Engineer: A valine sits just ahead of two glycines in a loop of our target, a bacterial KTSC domain-containing protein, and a nanobody is designed against that surface.

The target sequence is: MKPYKNISGKSGVIAYEIRERSIVVVFVGGDSYLYDYVRTGKREVEKMKELALQGWGLATYISMHVKDRYAQKIAG

The starting nanobody is: QVQLQESGGGLVQAGDSLRLSCAASGRTDSIDTYGWFRQAPGKEREFVAASMSRPLYADSVKGRFTISRNNAKNTVYLQMNSLKPEDTAVYYCVAIVPPSRSSRDLDGFYYYWGQGTQVTVSS

The predicted pose of the binder on its target:
């Protein structure tokens, strides 16, 4: 897991893990979600990886474009 | 609002232990997550640990630092073992409050910060 930089200072994203065809995102409160090419989409997963590395805009992108299209909820 | 007060910092030798404390006051029932961040001179502030249902640690401190909380005292702790000179920093406690209790928001969280406590580890 890599800590999310949270450049805005108000993101609900704490950390992430980038995988070849997926990304795991950890949110405040301890819930984690797996986003993969099948359920979420390749374009969306690759954009999420980019935003995760940049440290801004990831939570907004998920809210607006990905919503609940995760492959798995990982209990915290 | 939420106010945080850190304590327990100081000057120690490499290999020593320190325990940091952070007491919260104010609207403490609204706090979802406590955390610790640190900032070394000339560097950006970096994440250290978060107290969630499963604690999360930065890779650089895993196995050496332990976060814990006592909800009855509204206090979060950071036990720091096997300290290294690279751990020298100001350590900030943070309390994270969601923007609304009734909505599943992913952004707009309120981050309340303590004033920081200095930890200096000499070689």
């Amino acid at each position: 897991m890599k800590p999310y930089k949270n450049i805005s200072g108000k993101s609900g994203v704490i950390a992430y893990e980038i995988r070849e065809r997926s990304i795991v995102v950890v949110f405040v409160g301890g819930d984690s979600y797996l986003y993969d090419y099948v359920r979420t989409g390749k374009r969306e997963v690759e954009k999420m990886k980019e935003l995760a590395l940049q440290g801004w805009g990831l939570a907004t992108y998920i809210s607006m474009h990905v919503k609940d299209r995760y492959a798995q909820k990982i209990a915290g | 609002q939420v106010q945080l007060q850190e304590s327990g910092g100081g000057l120690v030798q490499a290999g020593d232990s320190l325990r940091l404390s952070c007491a919260a006051s104010g609207r403490t029932d609204s706090i979802d997550t406590y955390g610790w961040f640190r900032q070394a001179p000339g560097k950006e502030r970096e994440f250290v640990a978060a107290s969630m249902s499963r604690p999360l640690y930065a890779d650089s401190v895993k196995g050496r630092f332990t976060i814990s909380r006592n909800n009855a005292k509204n206090t979060v702790y950071l036990q720091m073992n096997s300290l290294k000179p690279e751990d020298t920093a100001v350590y900030y406690c943070v309390a994270i409050v969601p923007p609304s209790r009734s909505s599943r928001d992913l952004d707009g969280f309120y981050y309340y910060w303590g004033q920081g406590t200095q930890v200096t580890v000499s070689s």

Analyst: That valine is the target's Val28, which the binder's Asp32, Ile96 and Phe109 lie against. The binder's CDR3 also runs along the target loop at Lys10 to Gly12 and reaches the helix carrying Ala59 and Thr60. Numbering is sequential along each chain, with no antibody scheme. Every structure and outcome here is computed rather than measured. Each round mutates the parent sequence, meaning the best binder so far.

Engineer: How does predicted affinity change with R54Y, in CDR2?

Analyst: Predicted affinity rises. Arg54 only grazes target Gly76, whereas Tyr54 packs on target Gly30 and Ala75 and hydrogen bonds to the Gly30 backbone. A flat ring probably suits these small residues, which leave the backbone accessible. The binder's Ser53 also gains hydrogen bonds to target Gly29, and Met52 replaces Asp32 against target Val28. R54Y joins the parent sequence.

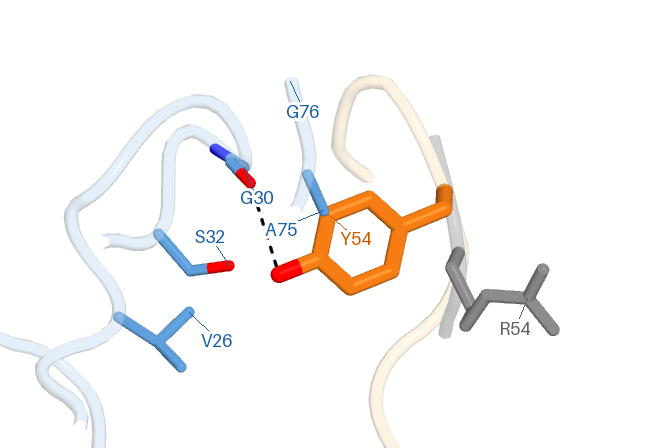
R54Y near target Gly30, Ala75 and Gly76, with the old side chain gray, the new one orange and target residues blue. Only one of the repeated predictions is pictured each time, with dashes for its possible hydrogen bonds; the text follows the consensus of the predictions, so the two can differ.

Engineer: Does L56I, also in CDR2, gain or lose affinity?

Analyst: It is predicted to lose a great deal, and no reliable bound arrangement emerges. Leu56 only brushes target Ile14, Ala15 and Val26, so its contacts hardly explain this. Isoleucine branches closer to the backbone, which may disturb the loop.

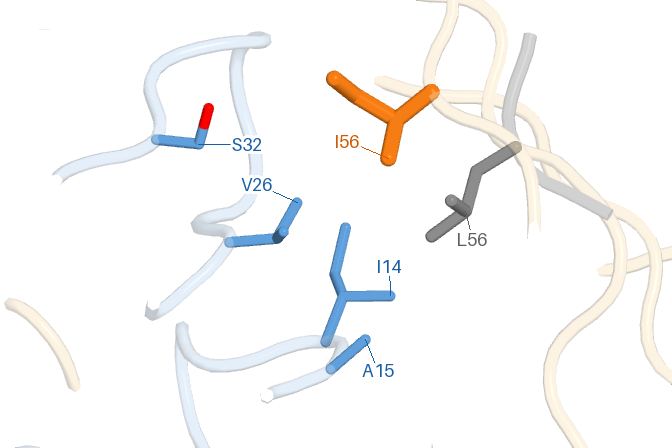
L56I beside target Ile14, Ala15 and Val26.

Engineer: Would S53A strengthen the grip?

Analyst: No, the modelled grip weakens sharply. Ser53 hydrogen bonds to the backbone of target Gly29, while Ala53 scarcely reaches it. The binder's Met52 also loses target Val28, and Tyr54 loses target Gly30, suggesting that the serine hydroxyl helps position CDR2.

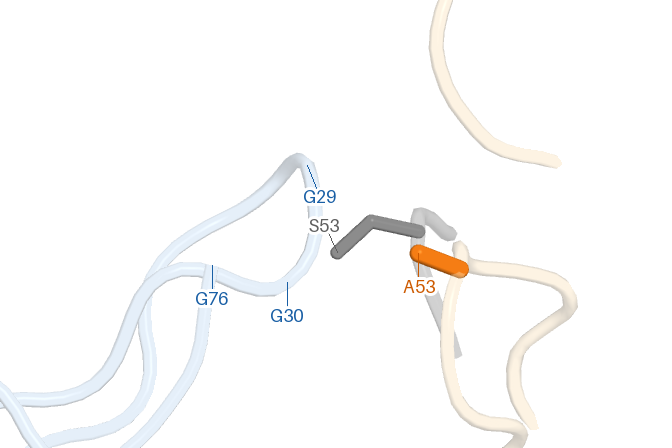
S53A near target Gly29 and Gly30.

Engineer: Is S53R/F109Y a gain-of-affinity pair?

Analyst: No, it greatly reduces predicted affinity. In CDR3, Tyr109 keeps the phenylalanine's backbone bond to target Lys10 and its packing on Ser11, Gly12 and Val28. Arg53 loses the bonds to target Gly29, and Tyr54 again leaves target Gly30. The resemblance to S53A points toward position 53, though F109Y is not tested alone.

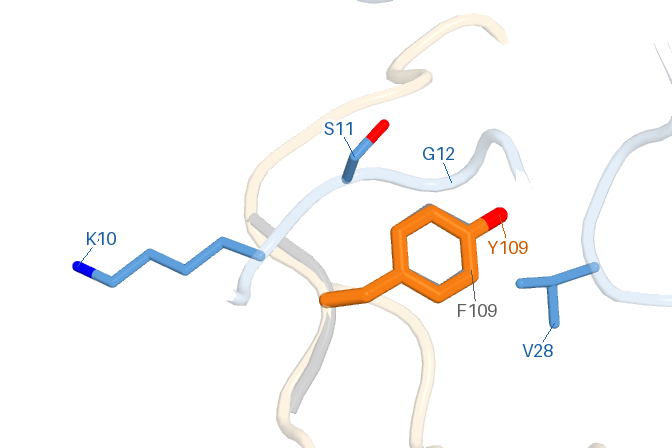
F109Y with target Lys10, Ser11, Gly12 and Val28.

Engineer: What consequence does M52A/Y54R have?

Analyst: Predicted binding becomes much weaker, with no dependable placement on the target. Met52 covers target Ile14, Val28, Gly29 and Gly30, a span alanine is probably too short for. Restoring Arg54 also removes the ring from target Gly30 and Ala75, so both mutations may contribute.

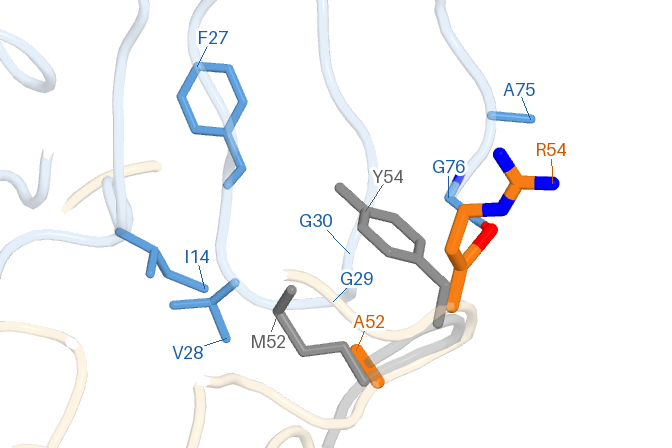
M52A/Y54R around target Ile14, Val28, Gly29, Gly30 and Ala75.

Engineer: What happens to predicted affinity with L56V?

Analyst: It falls steeply, and the complex is left uncertain. Valine shares isoleucine's early branch, so leucine's shape may matter more than its faint contact with target Ile14, Ala15 and Val26 suggests.

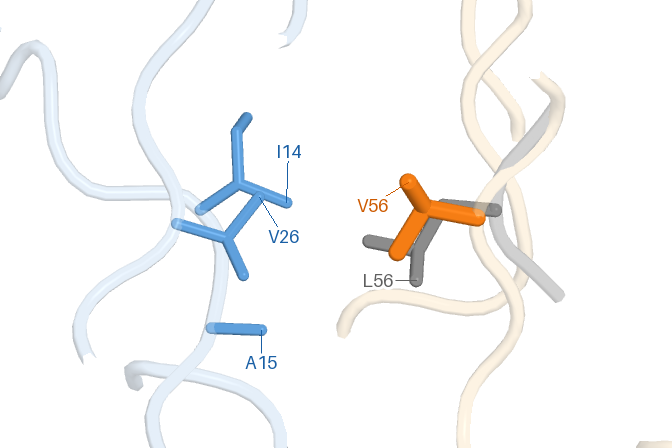
L56V beside target Ile14, Ala15 and Val26.

Engineer: Does G108T, in CDR3, gain or lose against the parent sequence?

Analyst: It loses predicted affinity. Thr108 keeps the glycine's backbone bond to target Lys10, but the binder's Leu106 slips off target Ile62. A branch next to the backbone may strain this part of the loop.

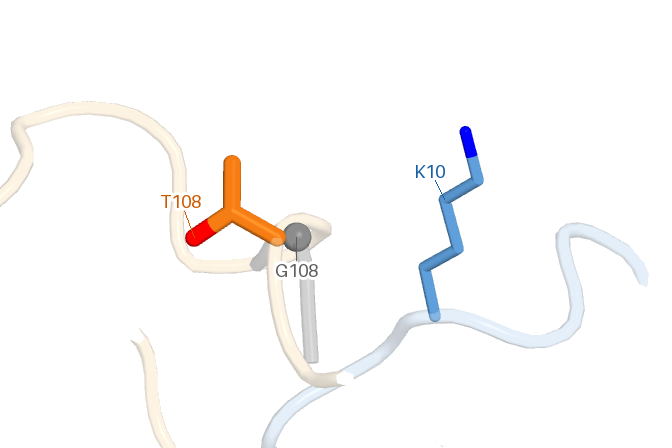
G108T next to target Lys10.

Engineer: Would G108N tighten the grip?

Analyst: Yes, it strengthens modelled binding and is carried forward. The backbone bond to target Lys10 remains, and the binder's Asp107 gains packing on target Ala59. Asparagine adds no contact of its own. Like glycine, it tolerates backbone angles that threonine resists, so the benefit may lie in loop shape.

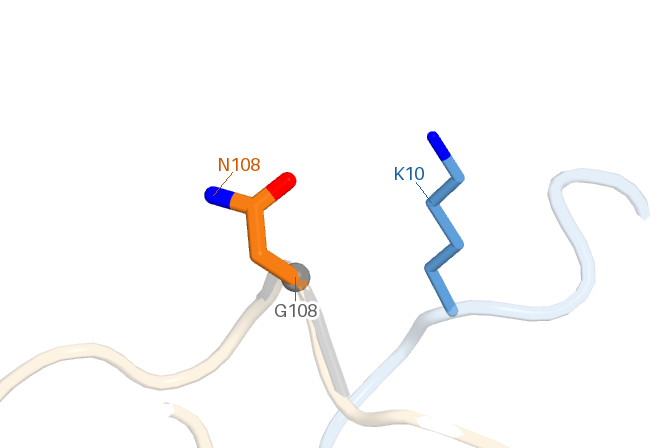
G108N next to target Lys10.

Engineer: Does I96Y/D107E, both in CDR3, improve affinity?

Analyst: No, predicted affinity drops heavily. Tyr96 keeps the isoleucine's contact with target Val28 and adds Ile14. Glu107 still hydrogen bonds to target Thr60 but gives up Ala59, and the binder's Phe109 loses target Ser11. Either larger side chain could be displacing the loop.

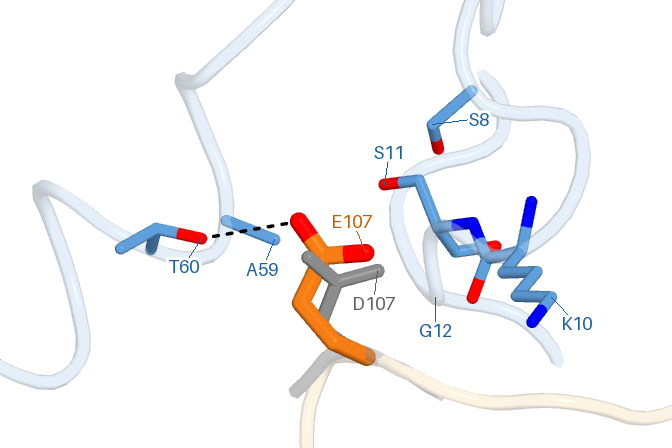
D107E near target Lys10, Ser11, Ala59 and Thr60.

Engineer: What does D32L/D105P do to binding?

Analyst: Predicted binding becomes stronger, and both mutations enter the parent sequence. In CDR1, Asp32's hydrogen bond to the target Gly29 backbone gives way to Leu32 packing on Val28 and Gly29, plausibly a better match for that nonpolar patch. Position 105 has no lasting target contact before or after, but proline may stiffen CDR3, where Leu106 gains target Ser63. Neither mutation can be credited alone. The gain comes despite Met52 losing target Ile14 and Ser53 losing its bonds to target Gly29, so those bonds are apparently dispensable here.

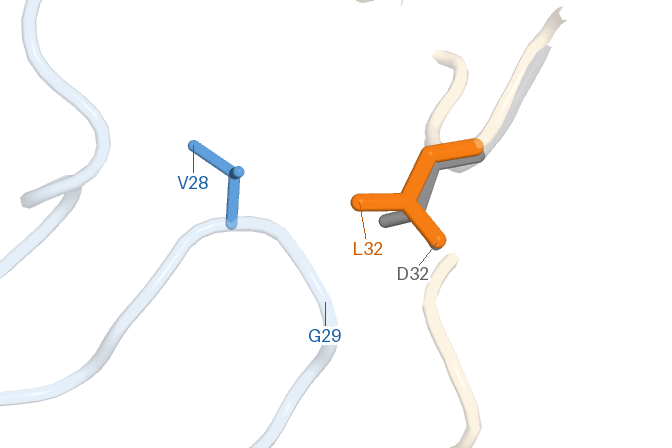
D32L against target Val28 and Gly29.

Engineer: How does predicted affinity respond to L32F/Y111F?

Analyst: It falls a long way, leaving no trustworthy model of the complex. In CDR3, Tyr111 packs on target Gly9 and Lys10 and hydrogen bonds to Asn6 and the Ser11 backbone. Phenylalanine lacks the hydroxyl for such bonding. Phe32 might also crowd target Val28 and Gly29, and the two effects cannot be separated.

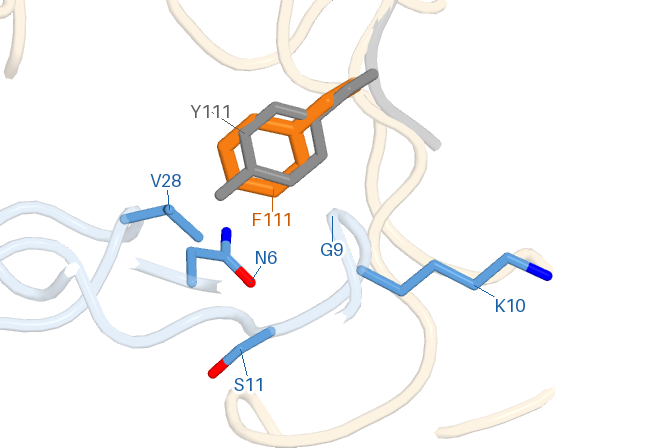
Y111F among target Asn6, Gly9, Lys10 and Ser11.

Engineer: Does I96H/Y111K gain or lose affinity?

Analyst: It is expected to lose heavily, again without a convincing bound position. Histidine puts a polar ring where Ile96 meets target Val28. Lysine replaces Tyr111's ring and hydroxyl with a positive charge near target Lys10. Either could account for the loss.

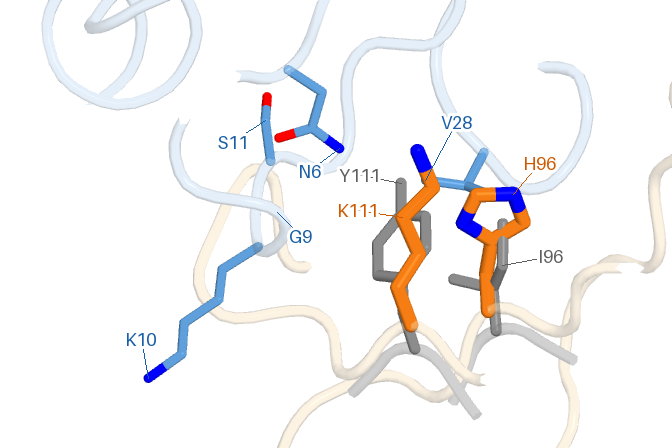
I96H/Y111K near target Asn6, Lys10, Ser11 and Val28.

Engineer: Would Y54R/P98R strengthen the hold?

Analyst: No, the predicted hold is far weaker. Arg54 packs on target Gly76 and abandons the tyrosine's contacts with Gly30 and Ala75, while Met52 loses target Gly29. That agrees with the first round. Neither proline nor arginine at 98 steadily touches the target, though removing proline could loosen CDR3.

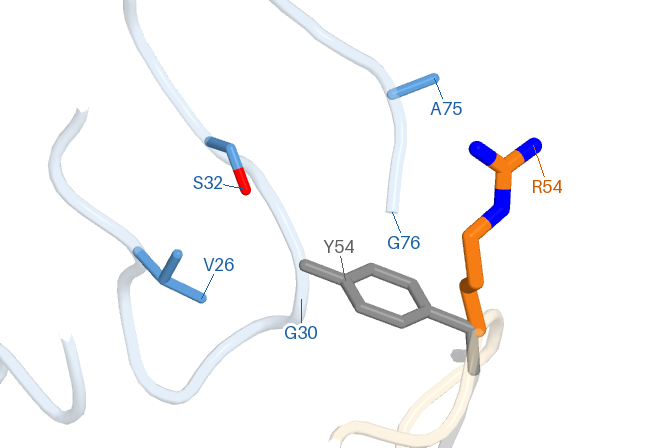
Y54R near target Gly30, Ala75 and Gly76.

Engineer: Is F109H a gain-of-affinity mutation?

Analyst: No, it reduces computed affinity. His109 keeps the backbone bond to target Lys10 and the packing on Gly12 and Val28, so the contacts offer no explanation. A smaller, more polar ring may simply suit valine less well.

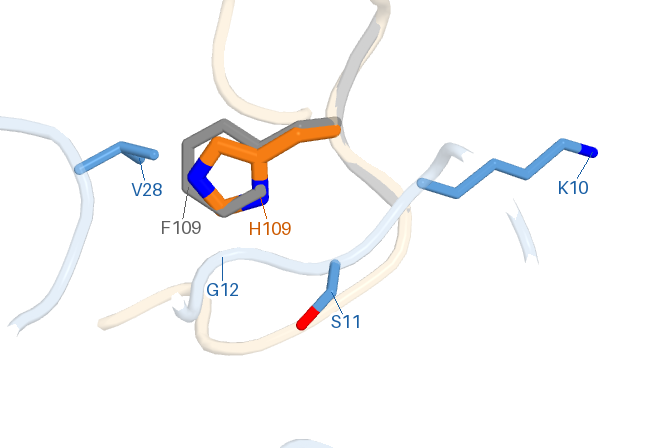
F109H with target Lys10, Gly12 and Val28.

Engineer: What consequence does N108V have?

Analyst: Modelled binding becomes weaker. The backbone bond to target Lys10 survives, but the binder's Leu106 trades target Ser63 for Ala59, and Asp107 loses Ala59. Valine branches like threonine, supporting the inference that this loop position dislikes an early branch.

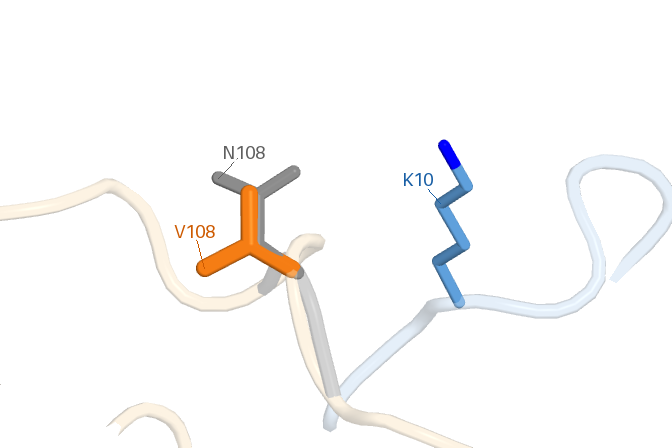
N108V next to target Lys10.

Engineer: And the change in predicted affinity from L32E/M52G?

Analyst: It falls sharply, and no credible docking remains. Leu32 and Met52 both cover target Val28 and Gly29, with Met52 extending to Gly30. Charging one and removing the other's side chain probably strips away much of that nonpolar cover, though their shares are unknown.

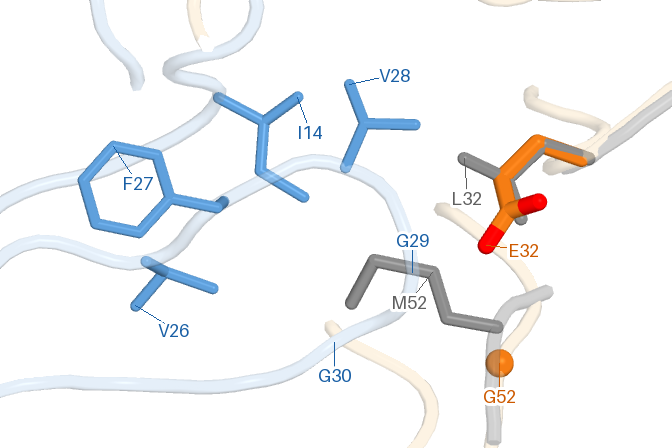
L32E/M52G around target Val28, Gly29 and Gly30.

Engineer: Which design comes out best overall?

Analyst: The one carrying D32L/R54Y/D105P/G108N. Its predicted binding is far better than the starting nanobody's, and its interface is modelled with confidence.

Its sequence is: QVQLQESGGGLVQAGDSLRLSCAASGRTDSILTYGWFRQAPGKEREFVAASMSYPLYADSVKGRFTISRNNAKNTVYLQMNSLKPEDTAVYYCVAIVPPSRSSRPLDNFYYYWGQGTQVTVSS

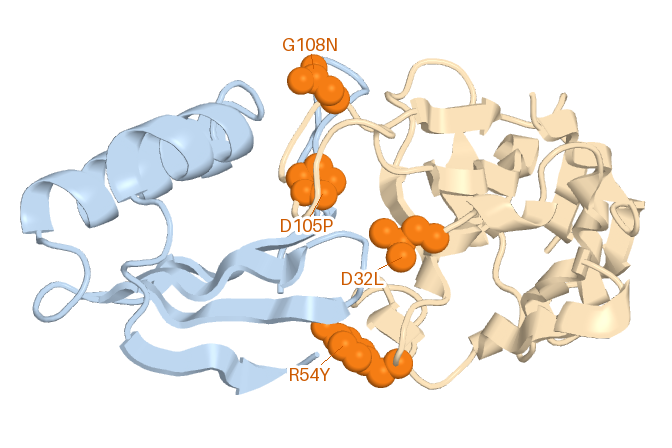
The final complex, with the target pale blue, the binder pale orange and side chains that differ from the start as orange spheres.

Engineer: So what does this target want from a binder?

Analyst: The predictions favor nonpolar cover around target Val28, supplied by the binder's Leu32, Met52, Ile96 and Phe109, and a tyrosine at 54 against target Gly30 and Ala75. In CDR3, the backbones of binder residues 106, 108 and 109 pair with target Gly12 and Lys10, with asparagine preferred at 108. Leu106 packs on target Phe27, Ile62 and Ser63, Asp107 bonds to target Thr60, and Tyr111 bonds to target Asn6 and Ser11. The evidence for the side chains at 32, 52, 96, 105, 107 and 111 comes only from paired mutations.

The predictions also favor keeping the binder's Ser53 and Leu56, despite their limited contact in the design. They argue against early branching at 56 or 108, arginine at 54 and histidine at 109, and more tentatively against shortening Met52 or placing charge beside the target's Val28.